A minibinder against ribosomal protein uS8

The target was small ribosomal subunit protein uS8: MTDSISQLISCLKNGCLAGKKEVVLPYSRMKEGILRILQKENYLEKVEIKGEKAKKVLVCSLKEKKDGKGIQQIKIVSKPGLRVYQKACGGKKVLGGLGLKIISTPKGLLTDKEAAKANVGGEIVLEVY

The starting design was a helical minibinder of 63 residues: SRKEAAYYELMYYFFQNEKAAIKGVIKIYRKGLLTDKMIQRLQNYVDAEEIERILKKALALAQ

This is the structural model for those sequences.
Amino acid sequence: MTDSISQLISCLKNGCLAGKKEVVLPYSRMKEGILRILQKENYLEKVEIKGEKAKKVLVCSLKEKKDGKGIQQIKIVSKPGLRVYQKACGGKKVLGGLGLKIISTPKGLLTDKEAAKANVGGEIVLEVY
Amino acid sequence: SRKEAAYYELMYYFFQNEKAAIKGVIKIYRKGLLTDKMIQRLQNYVDAEEIERILKKALALAQ
Repeated sequence: MTDSISQLISCLKNGCLAGKKEVVLPYSRMKEGILRILQKENYLEKVEIKGEKAKKVLVCSLKEKKDGKGIQQIKIVSKPGLRVYQKACGGKKVLGGLGLKIISTPKGLLTDKEAAKANVGGEIVLEVY
Repeated sequence: SRKEAAYYELMYYFFQNEKAAIKGVIKIYRKGLLTDKMIQRLQNYVDAEEIERILKKALALAQ
């Protein structure tokens, strides 16, 4: 996993702490995949792609802070100097943590629950709660 | 709207580098879509000094 994911996490953290309603990010397929999962799991209000073809950006609508919803904590797990993997049989269960993990698998980006259901392992990209 | 789309296009250019940002401002200005509101929104991502420098260069070149 590259510096790109660290940038994504920093932008989301800073946006949430600052109470921003919107965060705009440089586009990448990996970033889009992560953000779509966060939207589906109700950590983000909306994720949109703005622009045309090669000249596009990701636009994240953050949930309002006073609702007590959205991202409480988010951290990168696998770093360039320390890669962290999870086995297909779900060695570390969701029960041991609040929220969810996003895992990069041969089947794409999945939550820890989805990876367990699909019986695949992969690299743990980030944790969110 | 055309102005909203122009804002995100301008953000794309600012994400690249200063030369791209200058070209982006020229493009949006020549379309008549550059607004003070758009410039204010850019300050959420780019220092005011950098924005001012880029705007000055771009508008001088857009003649």

The site comprised target strand residues E22, V24, L25, P26, K50, V57 and V59, and loop residues G51, A54, K55 and K56. No binder described here was made or assayed; all structures and binding effects were computed.

At the start, the binder's first helix supplied most contacts. Its Y8 hydrogen-bonded to target E22 and lay against V24, K50, V57 and V59. Binder M11 touched target V24, and F15 covered V24, L25, P26 and V57. Binder Y12 and Y13 met target K55, hydrogen-bonding to the A54 backbone and to K55, respectively. From the third helix, R41 formed a salt bridge with target E22, and Y45 hydrogen-bonded to the V24 backbone. Every edit below was made in the binder, on the running best.

Trial 1 changed Y to W at positions 8 and 12. Predicted affinity declined sharply from the running best, the starting design. The variant could not be placed reliably on the target. Tryptophan is bulkier than tyrosine and lacks its hydroxyl, so the pair may have been hard to accommodate among these neighbors.

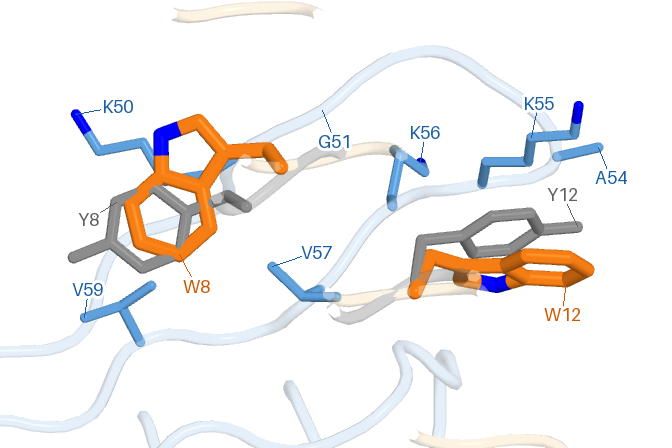
Y to W at positions 8 and 12 near target K50, K55 and V57, with old side chains gray, new ones orange and target residues blue. Each close-up shows one of several predicted models, with close polar atoms joined by dashes; a bond that most other predictions lack is treated as absent in the text.

Trial 2 changed Y to F at position 8, Y to K at 13, F to M at 15 and R to H at 41. The variant was predicted to engage the target far less strongly, and its position was uncertain. The edits removed both the hydroxyl and the arginine that had bonded to target E22, and put a positive charge where Y13 had met target K55.

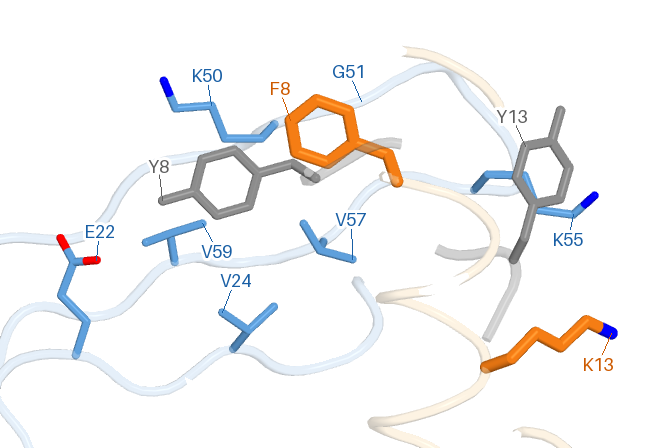
Y to F at position 8 and Y to K at 13, with target E22, V24 and K55.

With Y to T at position 8 and Y to W at 13 in trial 3, modelled binding dropped steeply. No dependable complex emerged. Threonine was probably too short to span the target valines as Y8 had, although the edit at 13 could also have contributed.

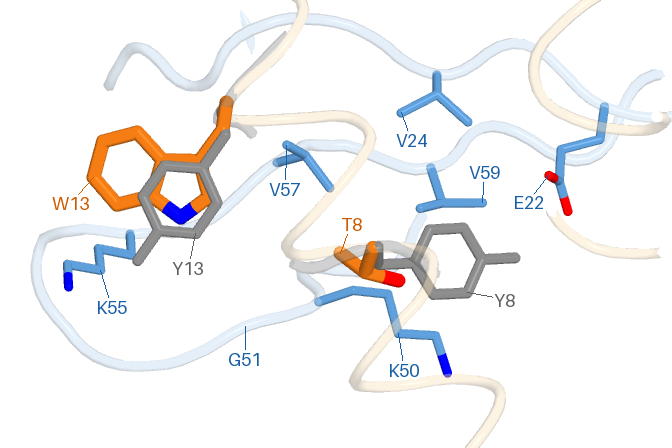
Y to T at position 8 and Y to W at 13, overlaid on the earlier pose, with target E22, K55 and V57.

Trial 4 combined Y to N at position 8, Y to K at 12, F to I at 15 and R to L at 41, and the computed effect was strongly unfavorable. The binding mode was unresolved. Three aromatic rings had left the interface at once, along with the charge that paired with target E22.

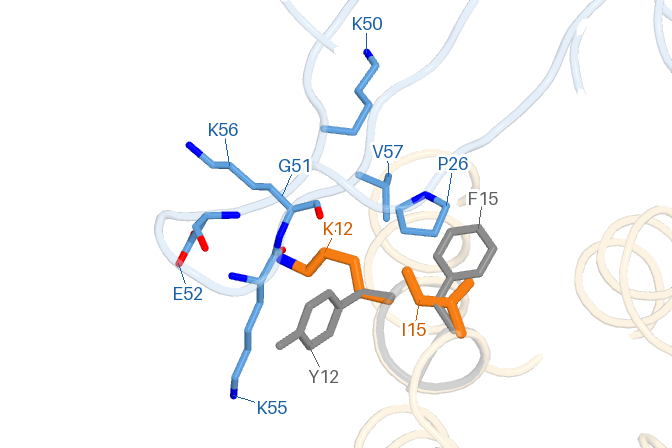
F to I at position 15 and Y to K at 12, overlaid on the earlier pose, with target P26, K55 and V57.

According to the prediction for trial 5, Y to P at position 12 and F to L at 15 made the binder much worse at holding the target. No trustworthy arrangement was found. Proline lacks a backbone amide hydrogen and may have distorted the first helix, masking any effect of the leucine.

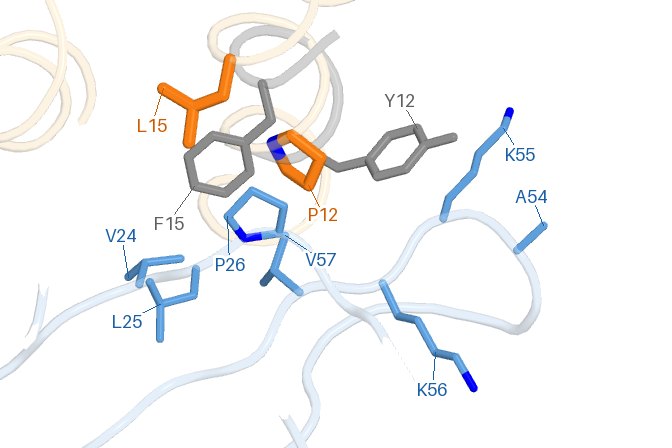
F to L at position 15 and Y to P at 12, overlaid on the earlier pose, with target V24, P26 and K55.

Trial 6, Y to K at position 7 and Y to L at 45, brought a large decline in predicted affinity and left the binder's placement in doubt. Binder Y7 had only grazed target E22, whereas Y45 had both touched V24 and bonded to its backbone. Leucine's side chain cannot make that bond, so position 45 was the likelier cause.

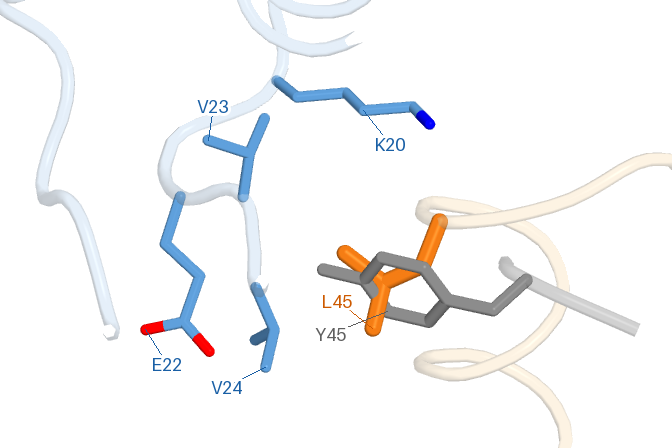
Y to L at position 45, with target K20, E22, V23 and V24.

Trial 7 changed Y to K at position 7, Y to F at 13, F to K at 15 and Y to S at 45. Modelled engagement was far weaker, with no reliable geometry. Lysine at 15 would have brought a charge to the target's nonpolar patch around V24 and P26, while both hydrogen-bonding tyrosines at 13 and 45 were gone.

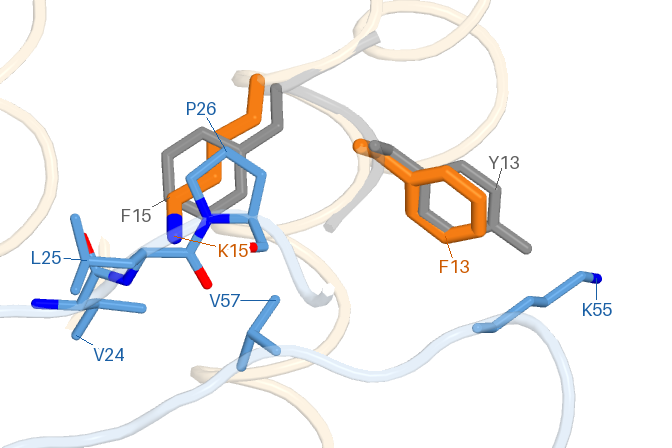
F to K at position 15 and Y to F at 13, overlaid on the earlier pose, with target V24, P26 and K55.

Given A to E at position 5, F to L at 15, N to G at 17 and R to Q at 41 in trial 8, predicted binding fell heavily. The complex was poorly defined. Binder A5 and N17 had made no lasting contact, but glycine could have loosened the loop at 17, and glutamine could not keep the salt bridge to target E22.

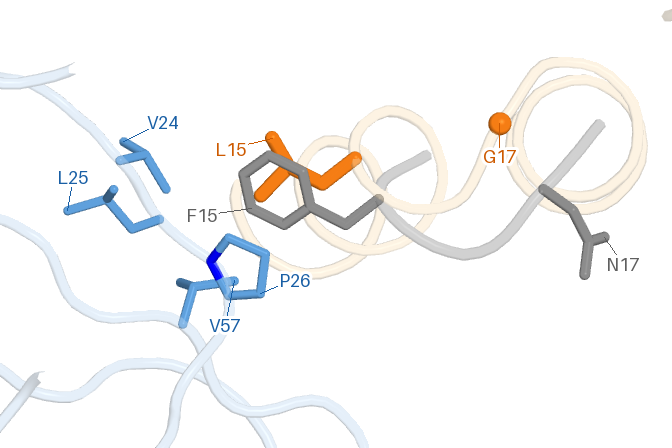
F to L at position 15 and N to G at 17, with target V24, L25, P26 and V57.

Trial 9 combined Y to W at position 8, M to V at 11, K to E at 23 and Q to K at 40. The computed effect was favorable, and this variant became the running best. Binder W8 rested on target K50, V57 and V59, giving up the tyrosine's contacts with E22 and V24. Binder V11 only brushed target V24, and positions 23 and 40 stayed out of the interface.

Unedited residues shifted too. Binder E9 gained a salt bridge to target K55 and Y12 reached V57, while F15 lost L25, P26 and V57. The smaller residue at 11 may have let the helix settle around W8, which would fit the contrast with trial 1, but no edit was isolated.

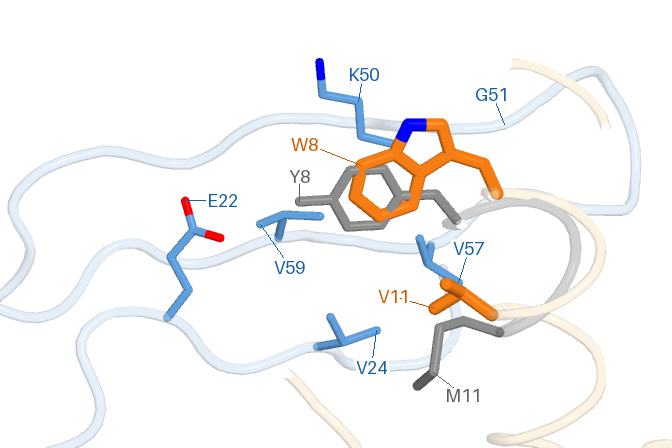
Y to W at position 8 and M to V at 11, with target V24, K50, V57 and V59.

In trial 10, Y to W at position 12 and F to L at 15 were predicted to make the binder much better at holding the target, and both were carried forward. Binder W12 kept the tyrosine's contacts with target K55 and V57, offering a broader ring to the lysine's long side chain. Where F15 had retained only target V24, L15 reached V24, L25, P26 and V57. Leucine's branched shape apparently suited this patch in the adjusted interface. Both edits had appeared in poorly performing variants, which suggested that their value depended on the accompanying residues.

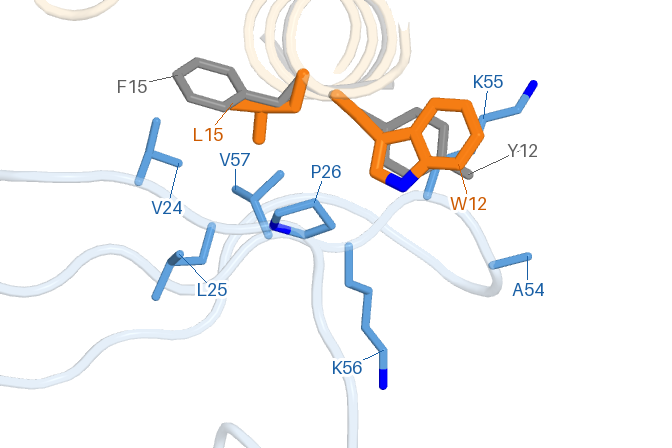
Y to W at position 12 and F to L at 15, with target V24, P26, K55 and V57.

Trial 11, A to K at position 5 and R to K at 30, showed no real departure in predicted affinity and was not retained. Binder K5 gained a salt bridge to target E52, while position 30 remained away from the target. An exposed ion pair competes with water, which may explain why it added so little.

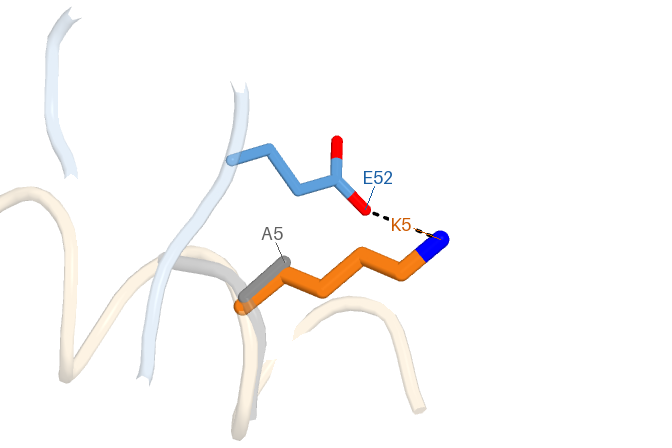
A to K at position 5, with target E52.

Trial 12 changed V to D at position 11, W to Y at 12, Y to F at 13 and K to E at 27. The variant was expected to engage the target far less strongly and could not be positioned with confidence. Binder K27 had sat near the like charge of target K55, but any relief from reversing it was outweighed. Aspartate facing target V24, a smaller ring at 12 and the missing hydroxyl at 13 were all plausible costs.

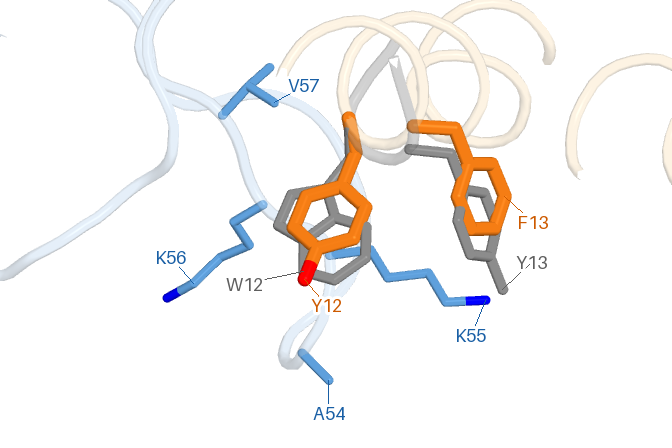
W to Y at position 12 and Y to F at 13, with target A54, K55, K56 and V57.

With E to K at position 4, W to Y at 8 and 12, and L to F at 15 in trial 13, modelled binding dropped steeply. No convincing complex remained. Binder E4 had not been a contact, and the other edits restored the starting aromatics, so the gains probably relied on W8, W12 and L15 as a set.

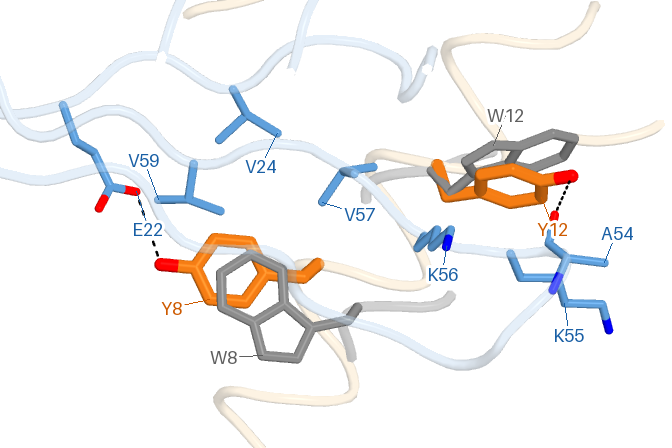
W to Y at positions 8 and 12, with target E22, V24, K55 and V57.

Trial 14 changed E to W at position 9 and L to S at 15, and the prediction was strongly unfavorable. Binder W9 still touched target K55 but could not form the salt bridge, and S15 kept only P26 from the nonpolar patch. Binder Y13 also lost its hydrogen bond to target K55. A new contact between W12 and target K56, and greater separation of binder K27 from K55, evidently did not compensate.

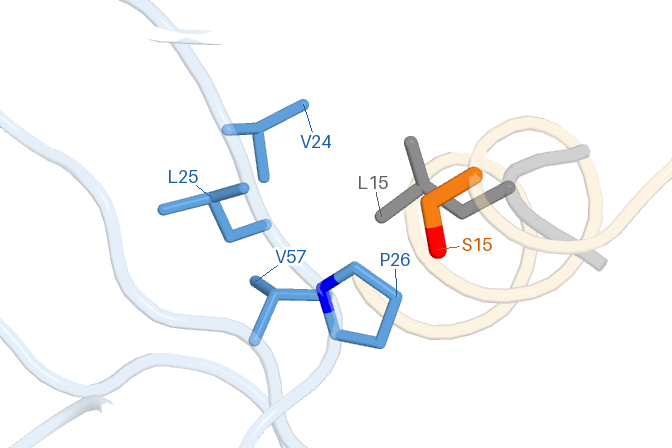
L to S at position 15, with target V24, L25, P26 and V57.

In trial 15, E to D at position 9, W to V at 12, Y to T at 13 and L to P at 15 left the binder much worse at holding the target, by prediction. Its placement was unreliable. The side chains around target K55 had been shortened, and proline may have disturbed the end of the helix.

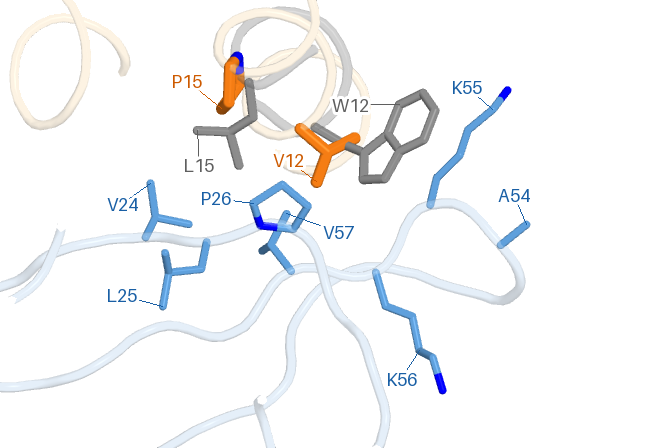
L to P at position 15 and W to V at 12, overlaid on the earlier pose, with target P26, K55 and V57.

Trial 16, L to K at position 59 and A to E at 60, left predicted affinity about level and was not retained. Both positions lay in the binder's fourth helix and made no persistent target contact before or after.

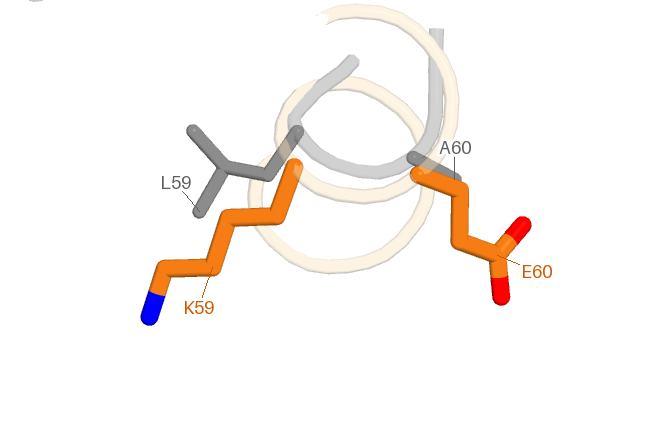
L to K at position 59 and A to E at 60, with no target residue close enough to be drawn.

The best design overall came from trial 10 and also carried the edits of trial 9: SRKEAAYWELVWYFLQNEKAAIEGVIKIYRKGLLTDKMIKRLQNYVDAEEIERILKKALALAQ

It was predicted to bind far better than the start, through a confidently modelled interface. Binder Y45 now hydrogen-bonded to target E22, and R41 was no longer among the contacts.

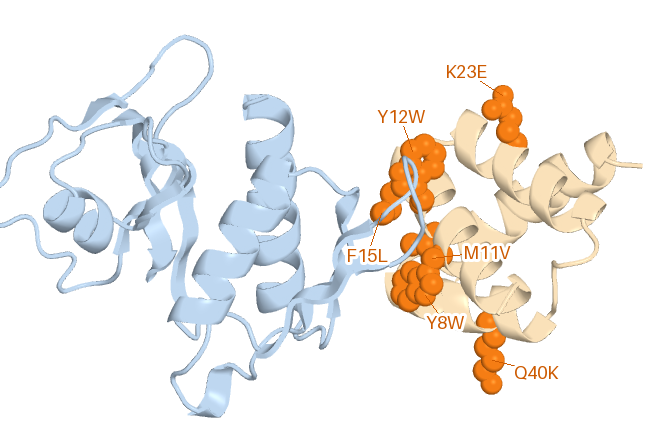
The final complex, with the target pale blue, the binder pale orange and side chains that differ from the start as orange spheres.

The predictions favored a helix with large aromatic and smaller aliphatic side chains against this target. Binder W8 covered target K50, V57 and V59, and W12 lay against K55 and V57. Beside them, compact V11 met target V24, and L15 fitted the patch of V24, L25, P26 and V57. Target K55 was best served by an acid at binder position 9 and a hydrogen-bonding tyrosine at 13, while Y45 added contact with V24 and a polar partner for E22.

The predictions disfavored variants with proline in the contact helix, charged or small polar residues facing the target valines, or both tryptophans added without the accompanying edits. An extra peripheral salt bridge and changes near the binder's C terminus made little difference. Because every trial combined edits, these preferences were better supported as a set than position by position.